# Designing an antibody Fv against an ASCH domain-containing protein

Target, an ASCH domain-containing protein: MAEAIVSPDGKLQITRHSIVYPTMGPKSVQGALKNLSTAPVSAEIVVEFYDEPGTPLGQSTGVFKDIAPGEIRLFDLWAERLPNMYEVESHKIISLRTIA

Starting Fv, with heavy (HC) and light (LC) chains each numbered sequentially: VH: EVQLQQSGAELVRPGASVKLSCTASGFDLTYYYIHWVKQRPEQGLEWIGRILAYLGRTEYDPSFQGKATITADTSSNTAYLELSSLTSEDTAVYYCTREDFVEGPYLEYWGQGTSVTVSS VL: DIQMTQSPASLSASVGETVTITCRASGNIDNELAWYQQKQGKSPQLLVYNADDLADGVPSRFSGSGSGTQYSLKINSLQPEDFGSYYCQHYDDYLPWTFGGGTKLEVK

This is the structural model for those sequences.
Amino acid sequence: MAEAIVSPDGKLQITRHSIVYPTMGPKSVQGALKNLSTAPVSAEIVVEFYDEPGTPLGQSTGVFKDIAPGEIRLFDLWAERLPNMYEVESHKIISLRTIA
Amino acid sequence: EVQLQQSGAELVRPGASVKLSCTASGFDLTYYYIHWVKQRPEQGLEWIGRILAYLGRTEYDPSFQGKATITADTSSNTAYLELSSLTSEDTAVYYCTREDFVEGPYLEYWGQGTSVTVSS
Amino acid sequence: DIQMTQSPASLSASVGETVTITCRASGNIDNELAWYQQKQGKSPQLLVYNADDLADGVPSRFSGSGSGTQYSLKINSLQPEDFGSYYCQHYDDYLPWTFGGGTKLEVK
């Protein structure tokens, strides 16, 4: 269970996130994103993937438009387009921010 | 007020297909994983798979690949489970359920179940 | 695939007794485990999540414990409404998320 992350402006929270090994396809980071503010916001999440020794393998970005106040939205960010995507062993949320 | 209302019991012949429905109220199922679970008479629970409709993402237990197809219609707030090439092994109650999203993907809200009986 | 071995498969007990049901995972699941209760003719209901957290409205006589590959559900001072079936399920990183085989708890 990974710890919660709050955006620098305090408007967005990732309440949980974890790497998941699907039955088919690349590994992904799945989790829940909450709008903590009183107005609709849009969000960007950037995840970095690592191999077993901890070497960065690349990043995946998600954009989530018009999240209503208090709304929770599930996200699923794949490790696609990485040359060594099957070597993914860990992840980190490296950015959570509001966008226009 | 979160509810999942499932379609009625089905009596079907071997070799046929059946499509079960699960209609959500109190939330927009577009943005949630909806799972399907099988329970044969007097037996335990088997996870079939799940769908996240707004991403078009489905996942299946390998033993159900080729047997089960999970879809959703966001305009009607309804998820579906289609079972093909039915045999007596498919006689079961089928549940739809929604995972909780705050503290983990455990199954908090359950439909009432749909009984499928396959007989010649 | 991570397999869940649940024991016992059935258990007879009297009202007021304390019972324990166990699940063993074939690999470490890092406390990502839930317990469900299913009364006869009804849908399953969540009892415990994340190994030891009680779901809302679940009586405190239920408790979950364990870590790694070994997990338990304990029911203190059984009540008449506690008889039925119990299932564990993991939701660790590896899909599919499998259930244990179940425990049928019957009145003695």

Every structure and binding effect described here is a computational prediction, not a measurement.

## Candidate 1

Q: Does HC Y54G/R57N sacrifice predicted binding strength?

A: Yes, predicted strength drops. In the starting CDR-H2, Tyr54 hydrogen-bonds to the backbone of target Leu74, while HC Arg57 forms a salt bridge with target Asp76 and rests against target Trp78. The candidate cannot be placed reliably, but removing the ring and the positive charge plausibly costs those contacts.

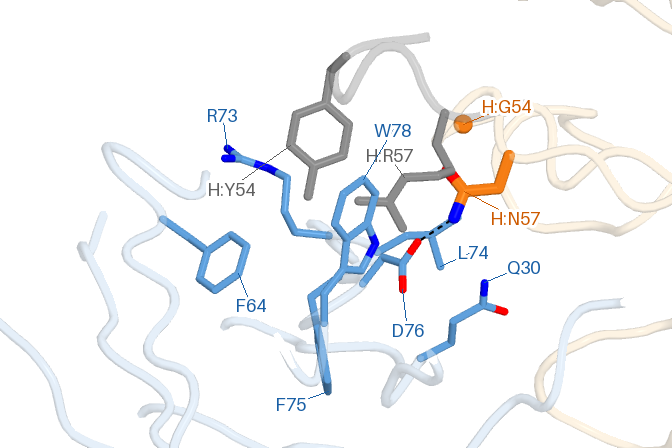
HC Y54G/R57N near target Leu74, Asp76 and Trp78, with old side chains gray, new ones orange and target residues blue. The close-ups each come from a single predicted structure, whose polar contacts are dashed; only those that persist from model to model count as bonds in the text.

## Candidate 2

Q: What is the verdict on HC R50L/R57V/P105Y: tighter, looser or the same?

A: Looser, by prediction, and with an uncertain binding position. Beforehand, HC Arg50 hydrogen-bonds to target Gln30, HC Arg57 pairs with target Asp76, and HC Pro105 touches target Arg16. Leucine and valine cannot supply those polar interactions, which may explain the loss.

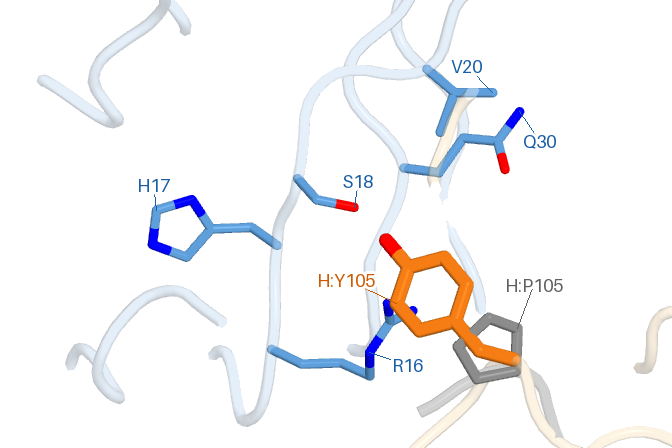
HC P105Y laid onto the earlier pose, near target Arg16, His17 and Ser18.

## Candidate 3

Q: How does HC Y31F/Y33I/E103S change binding?

A: It erodes predicted binding. In CDR-H1, Tyr31 lies against target Arg73, and HC Tyr33 touches target Leu74 while hydrogen-bonding to target Asp76. HC Glu103 only grazes target Arg16. Isoleucine cannot reproduce the tyrosine's hydrogen bond, a possible cause, though no dependable structure emerges.

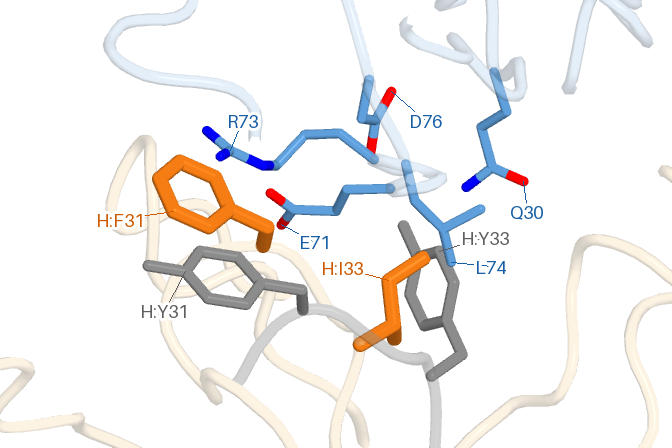
HC Y31F/Y33I beside target Arg73, Leu74 and Asp76.

## Candidate 4

Q: Does LC D92N/Y94R weaken the interaction with the target?

A: No, the modelled interaction tightens, and this becomes the working design. In CDR-L3, position 92 makes no lasting contact either way, and Arg94 leans on target Tyr21 as the tyrosine did. Arginine can lie favorably against an aromatic ring, and both swaps make the loop less negative, but the contacts do not single out a cause.

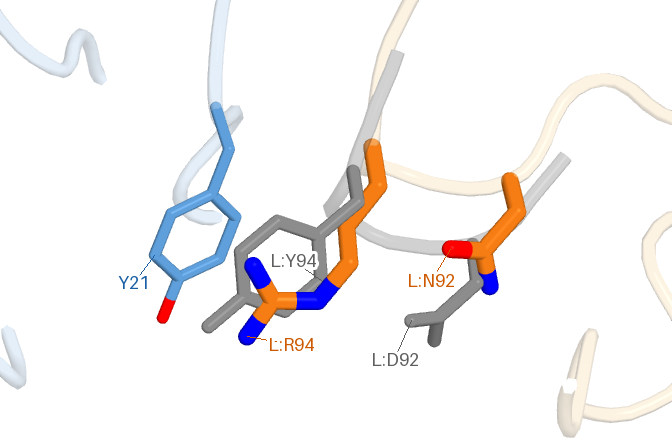
LC D92N/Y94R with target Tyr21.

## Candidate 5

Q: Would LC D93N bind any differently from the working design?

A: Yes, it is predicted to bind more strongly, and the swap is kept. LC Asn93 retains the aspartate's contacts with target Val20 and Tyr21, including the main-chain pairing with the latter. It also reaches target Ile19 and hydrogen-bonds to its backbone. The likely advantage is that an amide can donate a hydrogen bond, which a charged aspartate side chain cannot.

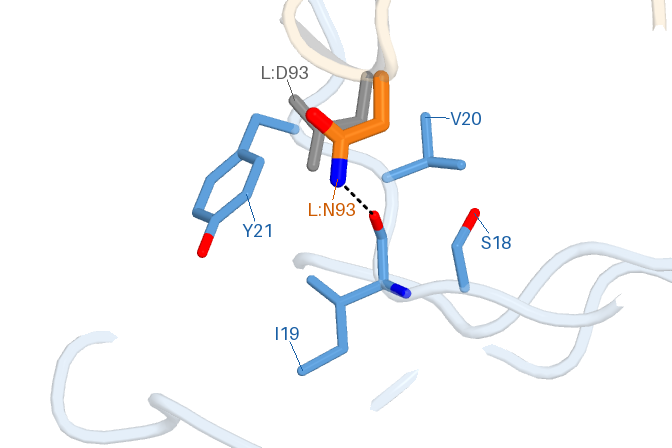
LC D93N alongside target Ile19, Val20 and Tyr21.

## Candidate 6

Q: Does HC Y31Q/Y54H plus LC R94I sacrifice binding strength?

A: Yes, computed strength is sacrificed. HC Gln31 trades contact with target Arg73 for a hydrogen bond to the backbone of target Ile72. HC His54 loses the tyrosine's contact with target Phe64 and its bond to the backbone of target Leu74, perhaps because it is shorter. LC Ile94 still touches target Tyr21.

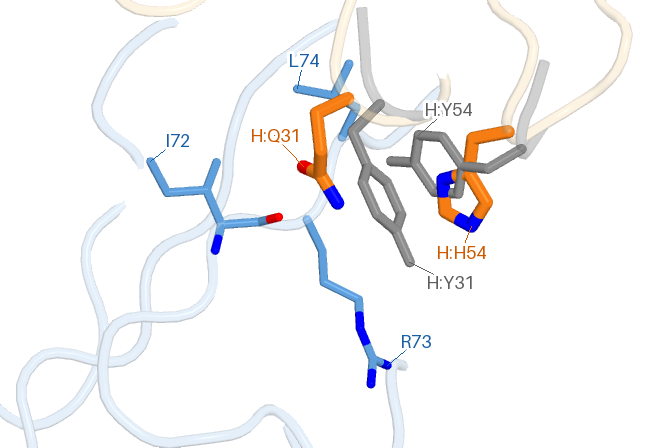
HC Y31Q/Y54H near target Ile72, Arg73 and Leu74, with the old binder laid onto the new pose.

## Candidate 7

Q: Is binding tighter, looser or the same with HC R57L plus LC N93D?

A: Far looser in the prediction, with no trustworthy placement. Leucine cannot maintain HC Arg57's salt bridge to target Asp76, and the LC swap undoes the gain from candidate 5. Both probably contribute.

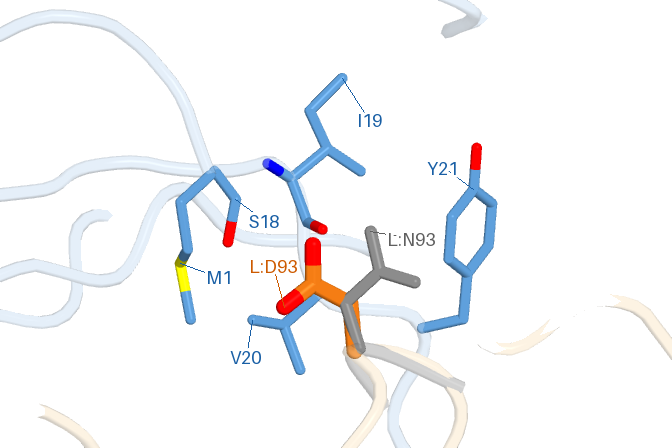
LC N93D laid onto the earlier pose, beside target Ile19, Val20 and Tyr21.

## Candidate 8

Q: Briefly, what does HC T58L/E99D/D100N do to binding?

A: It boosts predicted binding, and all three swaps join the working design. HC positions 58, in CDR-H2, and 100, in CDR-H3, have no persistent target contact before or after. Shortening HC Glu99 actually removes a salt bridge with target Arg16. The contacts do not explain the gain; an effect on loop shape is one possibility.

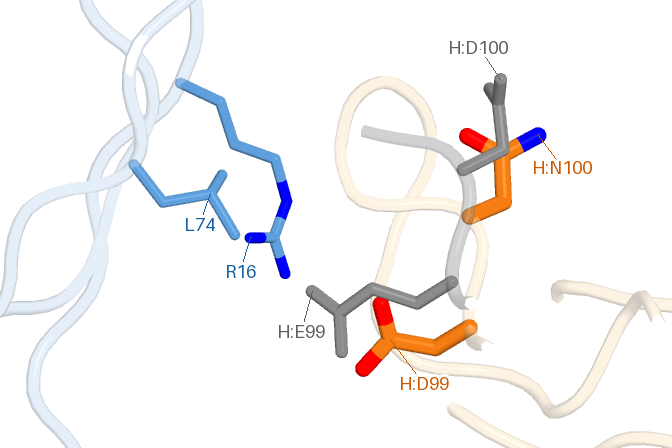
HC E99D/D100N with target Arg16 and Leu74.

## Candidate 9

Q: Does HC R57H/G104Y plus LC P96L weaken the interaction?

A: Yes, the predicted interaction weakens greatly, and its geometry becomes uncertain. In the working design, HC Arg57 engages target Asp76 and Trp78, HC Gly104 skims target Arg16, and LC Pro96 meets target Thr23. Histidine, shorter and mostly neutral, is probably a poor substitute in the salt bridge, and the other swaps may add crowding.

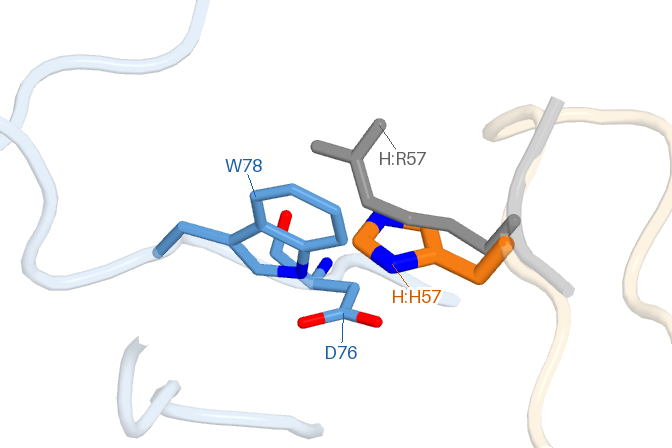
HC R57H laid onto the earlier pose, near target Asp76 and Trp78.

## Candidate 10

Q: Would HC Y31F/Y54P/F101R bind any differently from the working design?

A: Yes, it is expected to bind much more weakly. The three original rings cover target Arg73 and Leu74, and the candidate finds no convincing fit. Proline cannot replace HC Tyr54's hydrogen bond to the target backbone, while HC Arg101 would bring a charge to a nonpolar contact near target arginines.

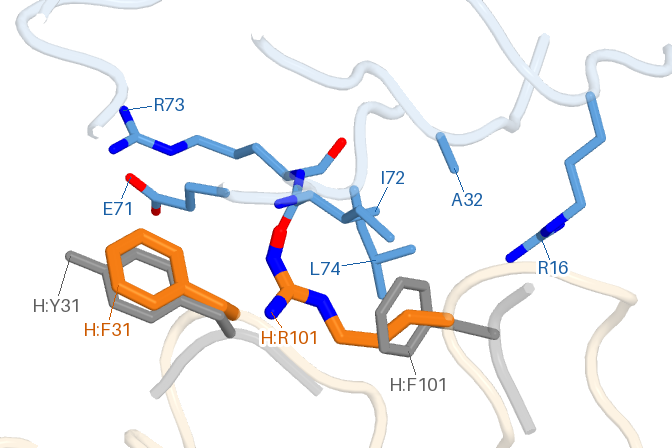
HC Y31F/F101R near target Arg16, Ile72, Arg73 and Leu74.

## Candidate 11

Q: Does HC R50K/A53P sacrifice binding strength?

A: No, predicted strength is roughly preserved, and the working design stays unchanged. In CDR-H2, Lys50 loses the arginine's hydrogen bond to target Gln30, while HC Pro53, like the alanine, has no regular target contact. HC Tyr33 picks up a bond to target Gln30 and LC Leu95 meets target Val20, which may compensate.

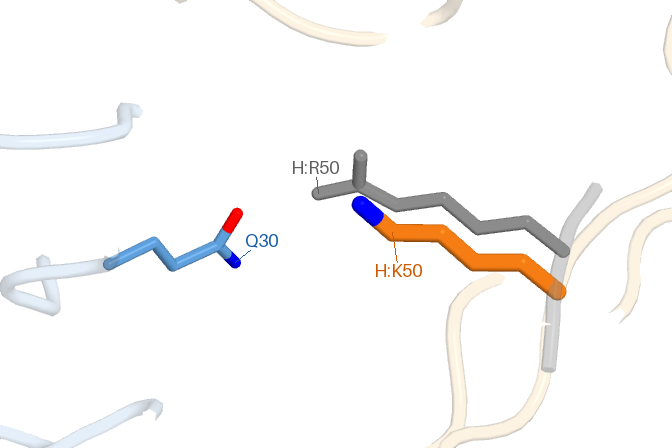
HC R50K beside target Gln30.

## Candidate 12

Q: What is the verdict on HC R50K/A53P/E108D: tighter, looser or the same?

A: Tighter, as modelled, and all three swaps are carried forward. Only HC E108D separates this from candidate 11, so it makes the difference in this setting, although neither acid at that CDR-H3 position holds a target contact. The effect seems indirect: HC Leu55 shifts from target Phe75 to Phe64, HC Glu59 meets target Pro22, and HC Phe101 reaches target Arg73, while HC Tyr54 stops resting on target Leu74.

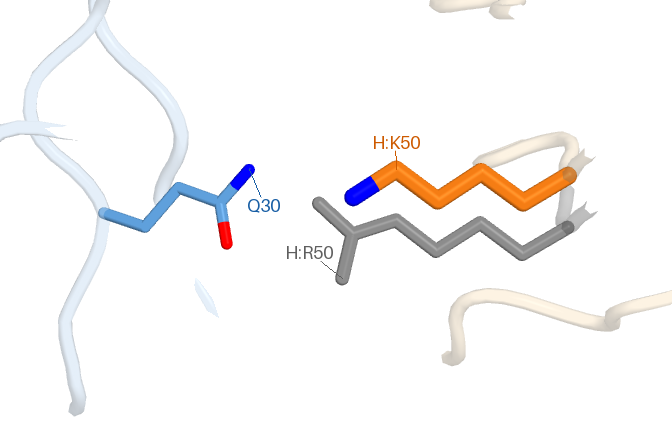
HC R50K with target Gln30.

## Candidate 13

Q: In short, how does HC Y33M/F101Y/G104I change binding?

A: It severely erodes predicted binding. HC Met33 still touches target Leu74 but loses the hydrogen bond to target Asp76. HC Tyr101 gains a bond to the backbone of target Ile72 but leaves target Ala32 and Arg73. HC Ile104 loses the bond that glycine's backbone makes to target Arg16, perhaps because a branched residue restricts the loop. Gains nearby apparently cannot offset these losses.

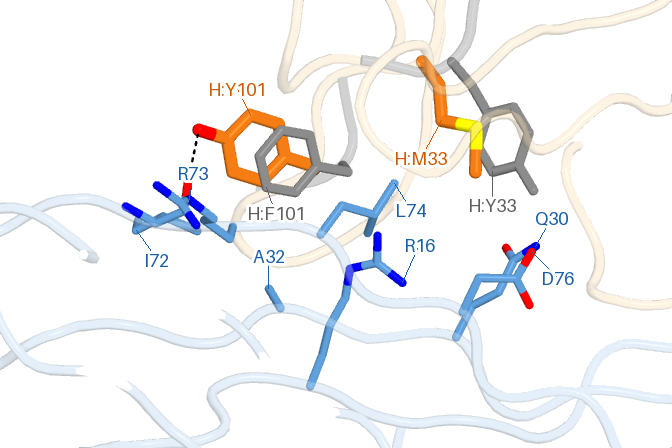
HC Y33M/F101Y among target Ala32, Ile72, Leu74 and Asp76.

## Candidate 14

Q: Does HC Y33V/G104D plus LC L95P weaken the interaction?

A: Yes, the computed interaction is far weaker. HC Val33 loses the tyrosine's hold on target Leu74 and Asp76, and HC Asp104 lacks the glycine's bond to target Arg16. LC Pro95 touches target Tyr21 but gives up the leucine's main-chain bond to it and its contact with target Pro22. Proline has no backbone NH to donate, which probably explains that broken bond.

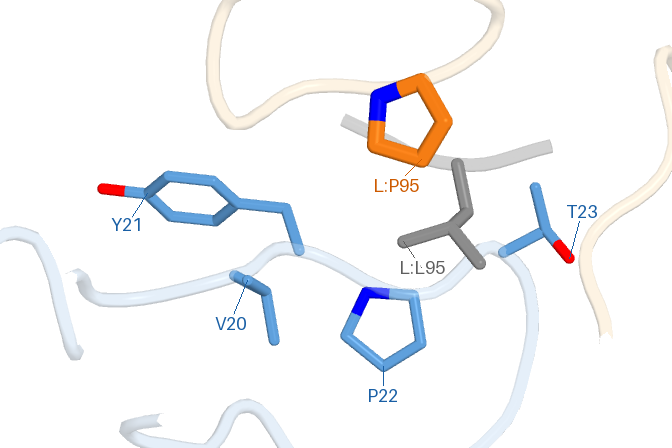
LC L95P beside target Val20, Tyr21, Pro22 and Thr23.

## Candidate 15

Q: Would HC L55H/F101M bind any differently from the working design?

A: Yes, far more weakly according to the prediction. HC His55 only brushes target Phe64 and Asp76, where leucine sits closely. HC Met101 keeps target Arg16 and Leu74 but loses target Ala32, Ile72 and Arg73. HC Tyr54 also loses its bond to the target backbone. Poorer coverage of this largely nonpolar patch is a likely cause.

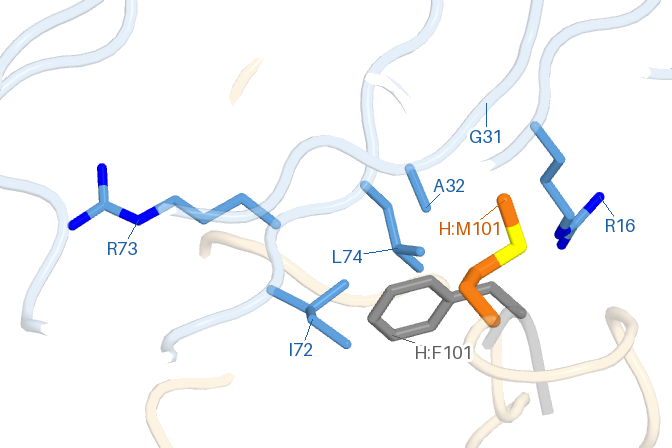
HC F101M among target Ala32, Ile72, Arg73 and Leu74.

## Candidate 16

Q: Does HC L52R/E59Y sacrifice binding strength?

A: Yes, a great deal of predicted strength is lost, and the new contacts cannot be read reliably. In CDR-H2, Leu52 rests on target Leu74, while HC Glu59 hydrogen-bonds to the side chain and backbone of target Thr23. Arginine may bury a charge at the first site, and tyrosine may be too bulky for the second.

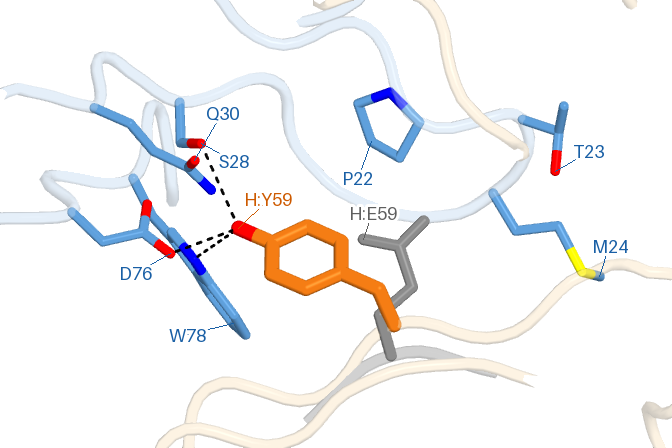
HC E59Y near target Pro22, Thr23 and Met24.

## Candidate 17

Q: Is binding tighter, looser or the same with HC L52W plus LC R94W/L95F?

A: Much looser by prediction, without a well-defined complex. HC Leu52, LC Arg94 and LC Leu95 already lie against target Leu74, Tyr21 and Pro22, respectively. Large aromatic replacements may overfill these sites, though no single swap can be blamed.

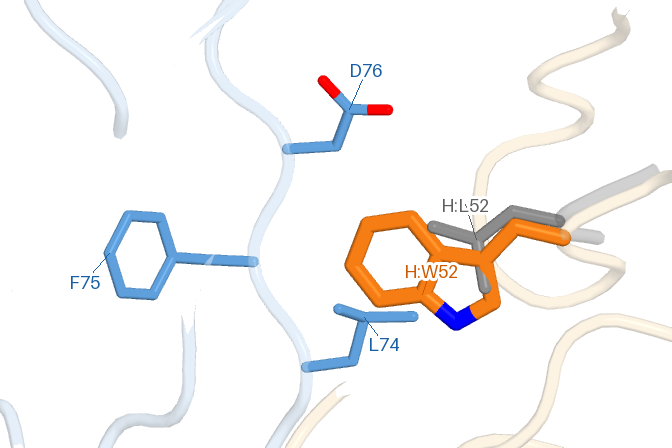
HC L52W laid onto the earlier pose, near target Leu74, Phe75 and Asp76.

## The resulting design

Candidate 12 is the best overall, with far stronger predicted binding than the start. It carries HC R50K/A53P/T58L/E99D/D100N/E108D and LC D92N/D93N/Y94R.

Final sequence: VH: EVQLQQSGAELVRPGASVKLSCTASGFDLTYYYIHWVKQRPEQGLEWIGKILPYLGRLEYDPSFQGKATITADTSSNTAYLELSSLTSEDTAVYYCTRDNFVEGPYLDYWGQGTSVTVSS VL: DIQMTQSPASLSASVGETVTITCRASGNIDNELAWYQQKQGKSPQLLVYNADDLADGVPSRFSGSGSGTQYSLKINSLQPEDFGSYYCQHYNNRLPWTFGGGTKLEVK

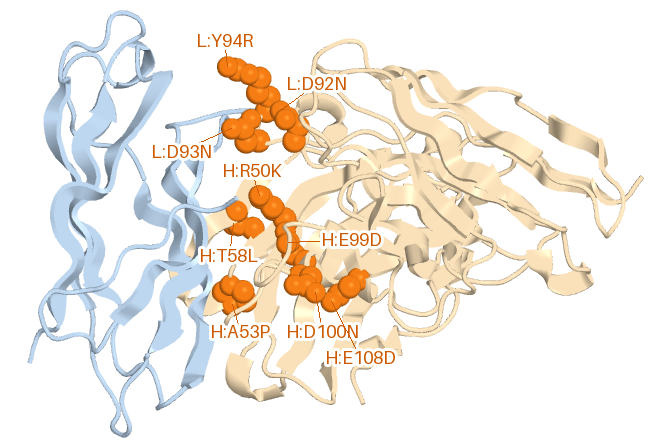
The whole final complex, with the target pale blue, the binder pale orange and side chains that differ from the start as orange spheres.

## What this target wants from a binder

The predictions favor aromatic and aliphatic side chains over the patch around target Phe64, Ile72, Arg73 and Leu74, supplied by HC Tyr31, Tyr33, Leu52, Tyr54, Leu55, Phe101 and Val102. Beside it, target Asp76 appears to want a positive partner, HC Arg57, and a hydrogen-bond donor, HC Tyr33. Target Arg16 is met by the backbones of HC Phe101 and Gly104.

Along target Ile19 to Thr23, the modelled interface relies on main-chain pairing by LC Asn93 and Leu95, contact from LC Arg94 and Pro96, and hydrogen bonds from HC Glu59. The clearest single preference is for an amide over an acid at LC position 93. Positions without direct contact can matter too, as HC E108D suggests.

The predictions discourage removing the charge at HC position 57, replacing the tyrosines at HC 33 and 54 or the phenylalanine at HC 101, enlarging HC Leu52 or Gly104, and putting proline at LC 95. Those swaps all come in combinations, so the cost of each alone remains an inference.